The target is a Roadblock/LAMTOR2 domain-containing protein from Thermocladium.

Target sequence: MQGSFSGSIKNYIDELMNNVSDIELVGLATSNGFPIAIQGRGSMDNINSKMVSAFIASIISDVNKNLKAANMGGDVESLTILTSNSQILLRRKGDLIIIIKAAVDADTNLLLYLINQDPF

Starting minibinder: MKVKKFELTEENLERVKSFLVIIMAYVGGADGEFPLTEEDIDIIIDSYAEKNGYDPNLFRDFVKDAKKKGKNDDFIEDNLEYFKEFVEKRQQ

Predicted complex (target, then binder):
Amino acid sequence: MQGSFSGSIKNYIDELMNNVSDIELVGLATSNGFPIAIQGRGSMDNINSKMVSAFIASIISDVNKNLKAANMGGDVESLTILTSNSQILLRRKGDLIIIIKAAVDADTNLLLYLINQDPF
Amino acid sequence: MKVKKFELTEENLERVKSFLVIIMAYVGGADGEFPLTEEDIDIIIDSYAEKNGYDPNLFRDFVKDAKKKGKNDDFIEDNLEYFKEFVEKRQQ
Repeated sequence: MQGSFSGSIKNYIDELMNNVSDIELVGLATSNGFPIAIQGRGSMDNINSKMVSAFIASIISDVNKNLKAANMGGDVESLTILTSNSQILLRRKGDLIIIIKAAVDADTNLLLYLINQDPF
Repeated sequence: MKVKKFELTEENLERVKSFLVIIMAYVGGADGEFPLTEEDIDIIIDSYAEKNGYDPNLFRDFVKDAKKKGKNDDFIEDNLEYFKEFVEKRQQ
């Protein structure tokens, strides 16, 4: 099976949200922290997209800064955050940041595969 | 400060793809729920152009052309080819 999603942003987000029930939020933001498209459901249905986008860009920027200060590597490509009740996956592709938030018990390997199957 | 031309190398075209996704999301009014504003796209363009040493007006003119032609955020490879043709024409 080909794991590709369509090139349109809406189709990419819709396919993830419709086909993976454990996903609570899928989004795209710029590396500067501007939202492009963010869709949530359940507890994430009314989330503040501007706040989420800015926070995620800040997290990536802070991790990059600290890695550089510690002489531990280059620019962040991917982050996986496990909280008490969720998984949050971030992937940077150039000027884009892709975010998936899912249930804590979601299949992490599946989510990692999917976040890397962007059509962008 | 002196700006450089956008060279149509495979490397530059690959690098610009993620930026074009952002541009075309603005042009097509992607999602409508959280649309980028004109102010937002100007900031994004200025930041990208400054980072890479390009003339920001290249990208502003591209945005204007894309809006006039009714382009959208469908299939990034078509939009990349369109961008390439726009740059070629502008540099002649």

Every structure and binding outcome here comes from computation, and nothing has been measured.

## Mutant 1: L36W

The binder's loop residue L36 only grazes target F34 and P35. Swapping it for tryptophan is expected to reduce affinity. Yet the ring lies against target T30, F34, P35 and I36 and hydrogen-bonds to the P35 backbone. These added contacts don't explain the loss, and the starting design stays the current lead.

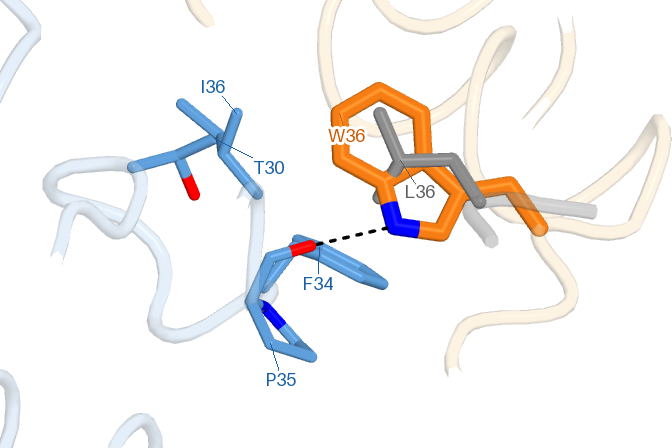
L36W (old side chain gray, new orange) with target T30, F34, P35 and I36 (blue). Throughout, dashed lines are the polar contacts of just the one model drawn; some don't hold up in repeat predictions, and the text doesn't count them.

## Mutant 2: P35V+I44V

Binder P35 sits in a loop with no lasting target contact, while I44, on helix 2, rests on target F34. The pair is expected to enhance affinity and becomes the current lead.

V44 reaches target T30 as well as F34. Elsewhere, binder M24 and N72 engage target F5, and binder G29 hydrogen-bonds to target S6. The binder may settle more closely, though neither substitution can be credited alone.

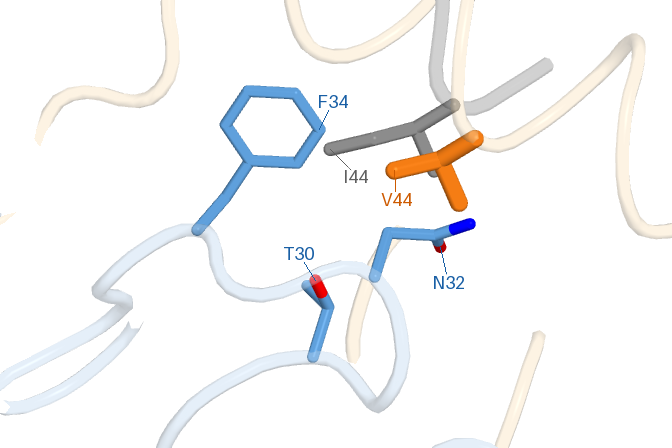
I44V with target T30, N32 and F34.

## Mutant 3: I76L

On binder helix 4, I76 touches target F5 and F120. Leucine is expected to leave affinity about the same, so it isn't kept. The pose shifts, and binder L76, V21 and M24 all lose target F5. A new contact between V21 and target I9 may partly compensate.

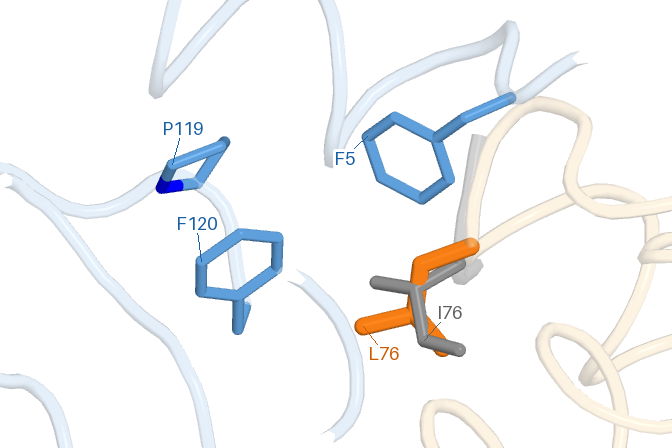
I76L with target F5, P119 and F120.

## Mutant 4: S47T

Binder S47, on helix 2, hydrogen-bonds to target N32. Little change in affinity is expected from threonine, and the current lead stands. T47 keeps the bond and adds some packing against N32, suggesting that the shared hydroxyl matters more than the extra methyl.

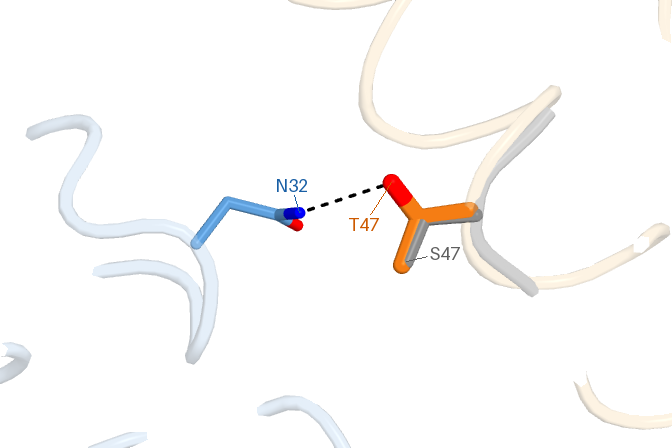
S47T beside target N32.

## Mutant 5: F19L+L36D

The backbone of binder F19, on helix 1, hydrogen-bonds to target D95, and binder L36 now leans on target I36. These substitutions are expected to reduce affinity sharply. No reliable bound arrangement emerges. Putting a carboxylate against a nonpolar patch is a plausible cause, but F19L could contribute.

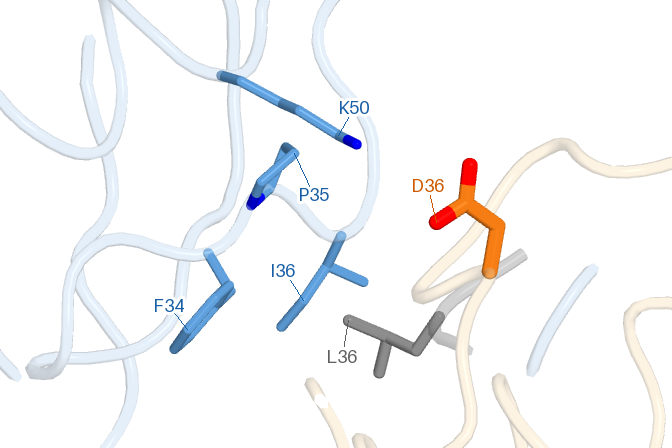
L36D with target F34, P35, I36 and K50.

## Mutant 6: Y48Q+D74K

Binder Y48, on helix 2, lies against target D95, and the backbone of binder loop residue D74 hydrogen-bonds to target S8. Reduced affinity is expected for this pair. Q48 still touches D95, but K74 trades the S8 bond for contact with target G7. The pose shifts and binder V21 and M24 leave target F5, though a similar loss was tolerated in I76L.

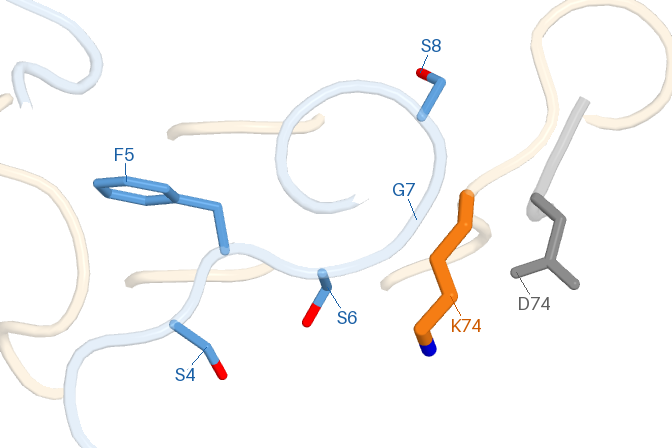
D74K with target S4, F5, S6, G7 and S8.

## Mutant 7: I22H+G28E

On binder helix 1, I22 nestles among target T30, D95 and L96, while G28 makes a backbone hydrogen bond to target S6. Changing both is expected to reduce affinity greatly, and the binder can't be placed with confidence. Histidine may be too polar for the isoleucine's site, or glutamate too large for the glycine's.

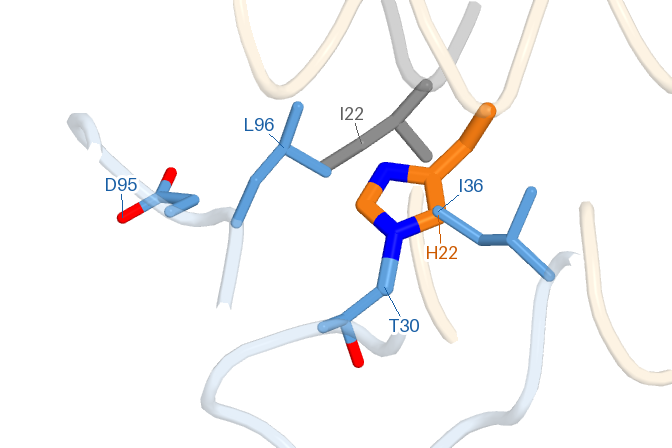
I22H with target T30, I36, D95 and L96.

## Mutant 8: V21H+D73E

Binder V21, on helix 1, meets target F5, L96 and F120, and binder loop residue D73 brushes target S4 and F5. A large reduction in affinity is expected. H21 keeps the same neighbors and E73 gains a backbone bond to F5, but binder I76 loses target F120. A polar ring among hydrophobic side chains seems the likelier culprit, although it isn't tested alone.

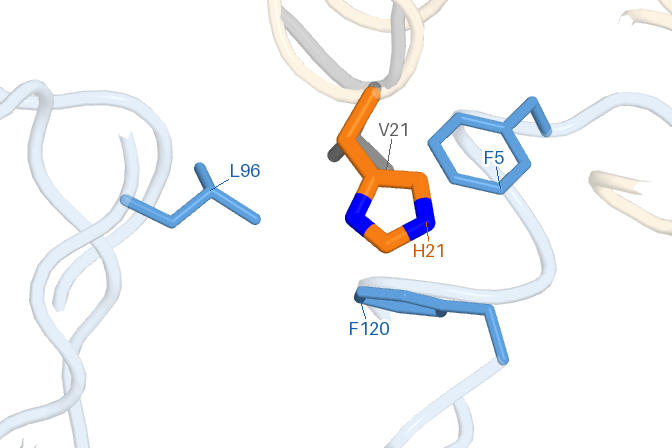
V21H with target F5, L96 and F120.

## Mutant 9: A25R+N72D

Binder A25, on helix 1, lightly touches target F5, S6, I9 and I36. In a binder loop, N72 hydrogen-bonds to the F5 backbone. This mutant is expected to reduce affinity severely and yields no dependable pose. Arginine may not fit the alanine's space, and aspartate lacks the side-chain amide that can donate a hydrogen bond.

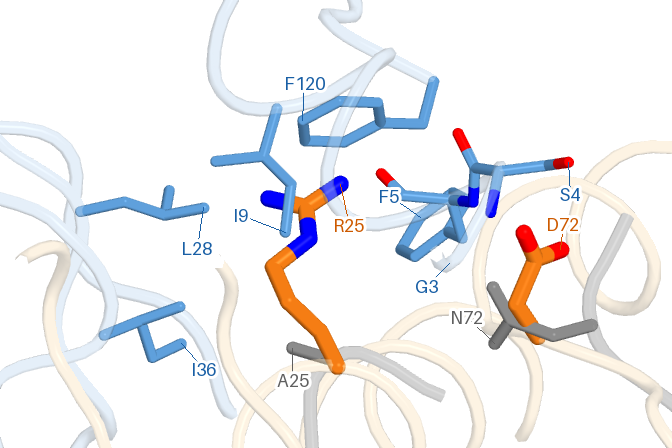
A25R+N72D laid onto the current lead's pose, with target residues including F5, I9, L28, I36 and F120.

## Mutant 10: G28N+L36H

Binder G28 supplies a backbone bond to target S6, and binder L36 contacts target I36. Affinity is expected to fall steeply when both are replaced. Neither new residue holds a target contact, binder G29 loses its S6 bond, and binder I76 leaves target F5. Added bulk at 28 or polarity at 36 could be responsible.

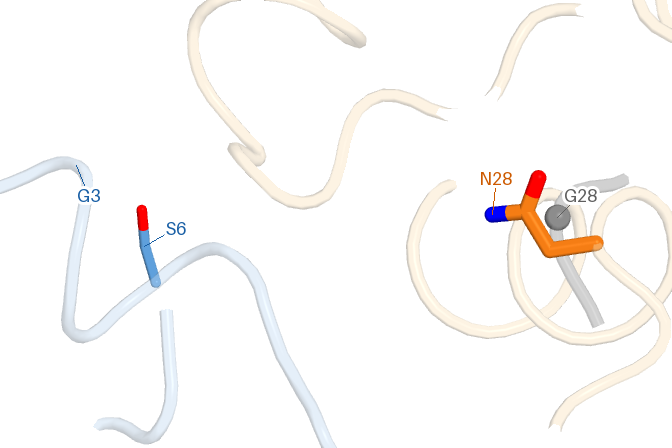
G28N with target G3 and S6.

## Mutant 11: D73P+R90Y

Binder D73 only skims target S4 and F5, and R90, on binder helix 4, has no consistent partner on the target. Enhanced affinity is expected, and both substitutions join the current lead.

P73 and its neighbor N72 each gain a backbone-to-backbone hydrogen bond with target F5, and N72 also presses against that residue. Y90 stays unengaged. Proline may hold the loop in a useful shape, but its effect isn't separated from that of R90Y.

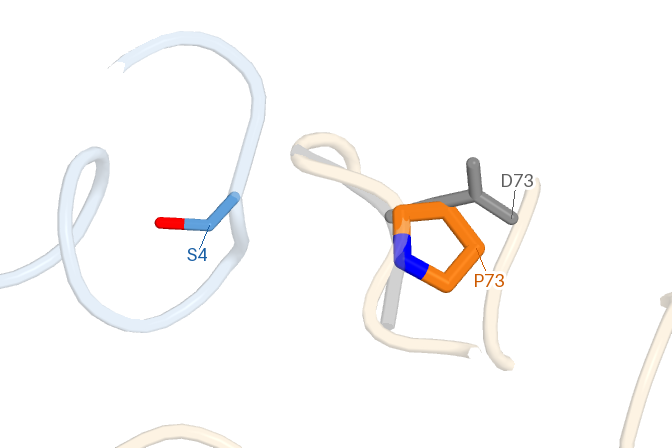
D73P beside target S4.

## Mutant 12: G28M+I43R

Binder G28 hydrogen-bonds to target S6, while I43, on binder helix 2, sits against target F34. The combination is expected to reduce affinity substantially. M28 touches target F5 and S6, and R43 keeps F34. However, binder positions 28 and 29 lose their bonds to S6, and binder N72 its bonds to F5. Methionine may wedge the backbones apart, with arginine possibly adding a cost.

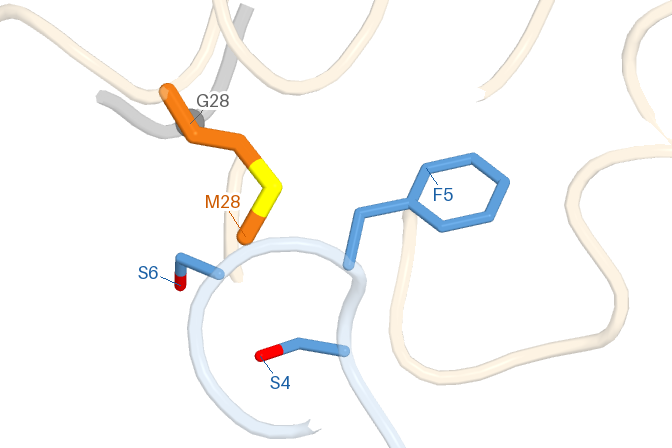
G28M with target S4, F5 and S6.

## Mutant 13: N72Q+N79F

Binder N72 holds target F5 through packing and hydrogen bonds, whereas N79, on binder helix 4, hardly reaches it. This pair is expected to reduce affinity. Neither replacement steadily engages the target, and binder D74 and I76 lose target S8 and F5, respectively. Glutamine's extra methylene may misplace the amide, though N79F could also matter.

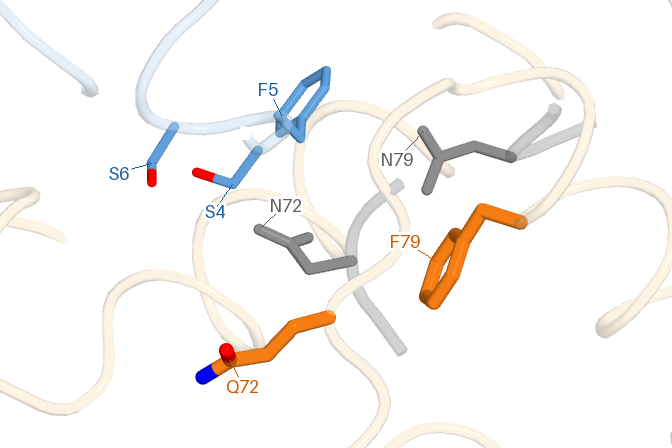
N72Q+N79F with target S4, F5 and S6.

## Mutant 14: S18K

Binder S18, on helix 1, tucks against target G94, D95 and L96, hydrogen-bonding to D95 and to the target backbone at K93 and D95. With lysine here, lower affinity is expected. K18 forms a salt bridge with target D118 and bonds to the target F120 backbone, but these apparently don't repay the loss of serine's short-range bonds.

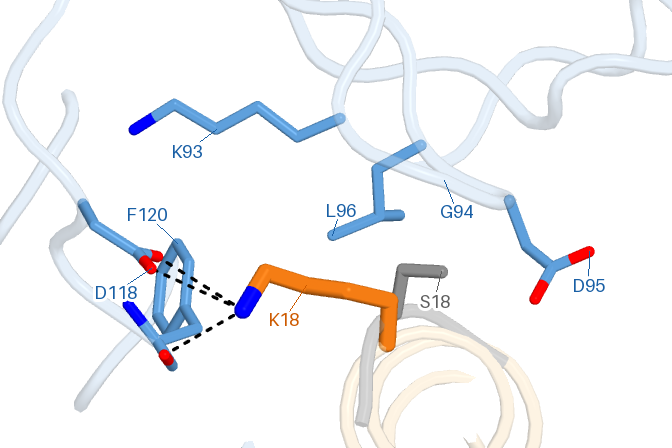
S18K with target K93, G94, D95, L96, D118 and F120.

## Mutant 15: S18L

The same binder serine, bonded into the target's turn around D95, now becomes leucine. This is expected to reduce affinity drastically. L18 touches only target K93 and makes no hydrogen bonds with the target. Together with S18K, it suggests that this site favors a small residue with a hydroxyl.

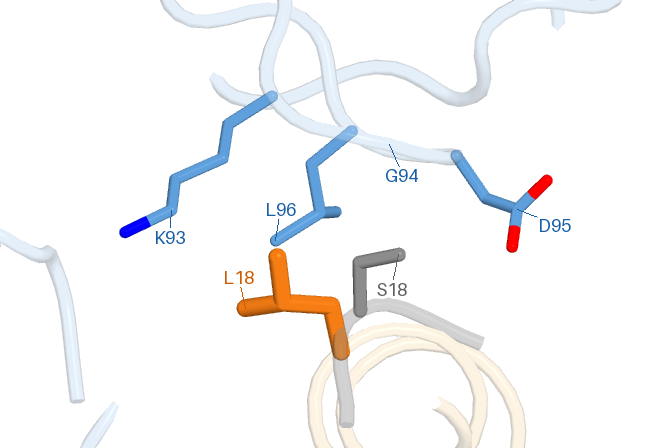
S18L with target K93, G94, D95 and L96.

## Mutant 16: Y48Q+N79K

Binder Y48 rests on target D95, and binder N79 lies at the fringe of target F5. Much weaker affinity is expected. Q48 scarcely reaches D95, K79 finds no stable partner, and binder V21 and M24 lose F5. Both mutants containing Y48Q fare poorly, which hints that the ring is useful, but each carries a second substitution.

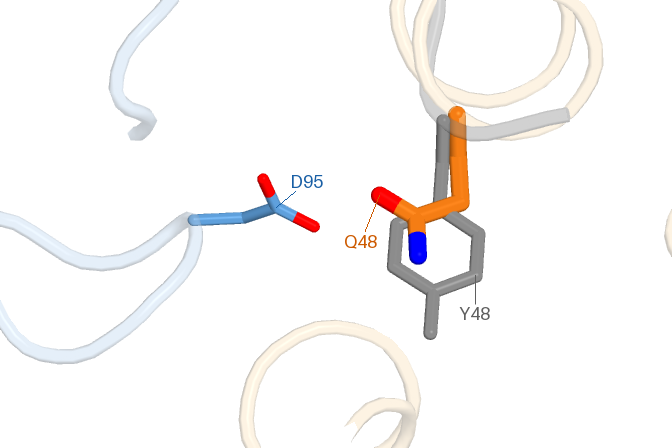
Y48Q beside target D95.

## Mutant 17: F34I

The binder's own F34, in a loop, contacts target S6, I9 and A37. Isoleucine is expected to enhance affinity and is carried into the current lead. I34 keeps S6 and I9 and exchanges target A37 for I36, while binder L36 gains target P35. The smaller, branched side chain probably seats the loop better, even though binder G29 loses its S6 bond.

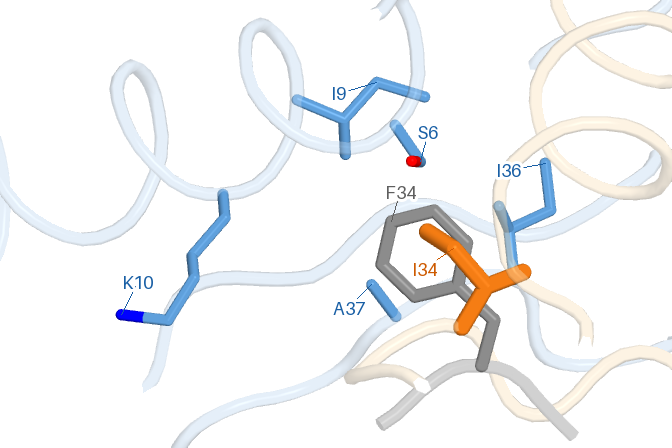
Binder F34I with target S6, I9, K10, I36 and A37.

## Mutant 18: L36E+D40R

Binder L36 now lies on target P35 and I36, and D40, on binder helix 2, touches target F34. The two substitutions are expected to reduce affinity sharply. E36 loses its hold, and R40 keeps F34 but comes close to the positive charge of target K50. Farther away, binder S18 loses a bond to target D95. Lost packing and charge repulsion may both contribute.

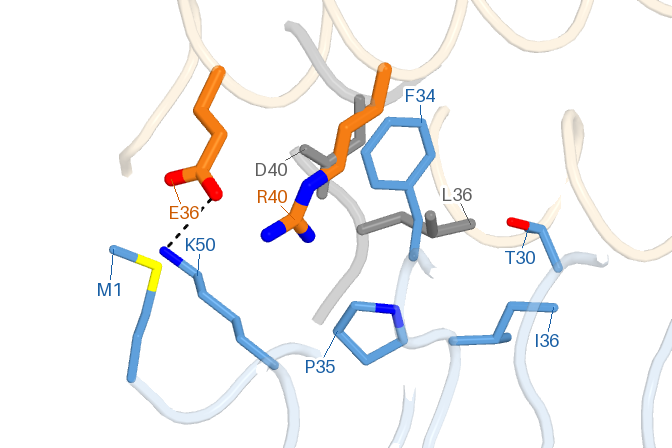
L36E+D40R with target residues including F34, P35, I36 and K50.

## What the target wants

The best design overall is P35V+I44V+D73P+R90Y+F34I. Its interface is confidently modelled, and its expected affinity is far higher than that of the starting design.

Final sequence: MKVKKFELTEENLERVKSFLVIIMAYVGGADGEIVLTEEDIDIVIDSYAEKNGYDPNLFRDFVKDAKKKGKNPDFIEDNLEYFKEFVEKYQQ

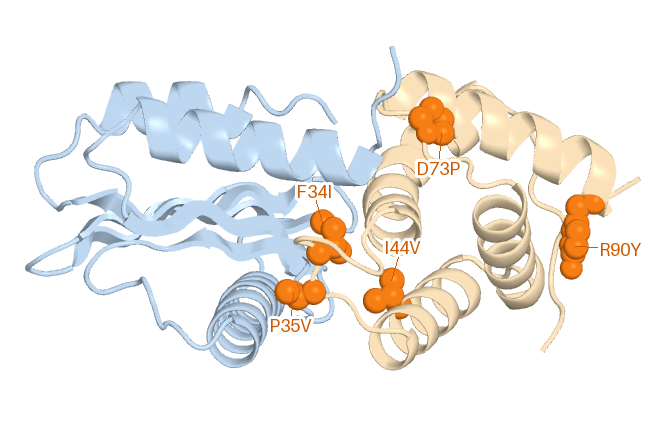
The final complex, with the target pale blue, the binder pale orange and the substituted side chains as orange spheres.

The predictions favor a binder whose first helix combines small and hydrophobic residues. S18 hydrogen-bonds to target D95, V21 meets target F5, L96 and F120, and I22 fits beside target T30 and L96. Binder A25 and G28 seem best left small, although that evidence comes from paired substitutions.

In the following binder loop, they favor medium-sized aliphatic residues: I34, V35 and L36 all lie against target I36. On helix 2, I43 and V44 cover target F34, either serine or threonine at 47 bonds to target N32, and Y48 and K51 offer packing and a salt bridge to target D95. Later in the binder, N72 bonds to the backbone around target F5, possibly helped by the neighboring proline, and I76 adds nonpolar contact.

The predictions disfavor long side chains at binder position 18 and tryptophan at 36. Less directly, they argue against histidine at 21 or 22, polar or charged residues at 36, replacing N72 or Y48, and positive charge near target K50. Extra contacts alone are a poor guide to predicted affinity, especially when they come at the cost of existing hydrogen bonds.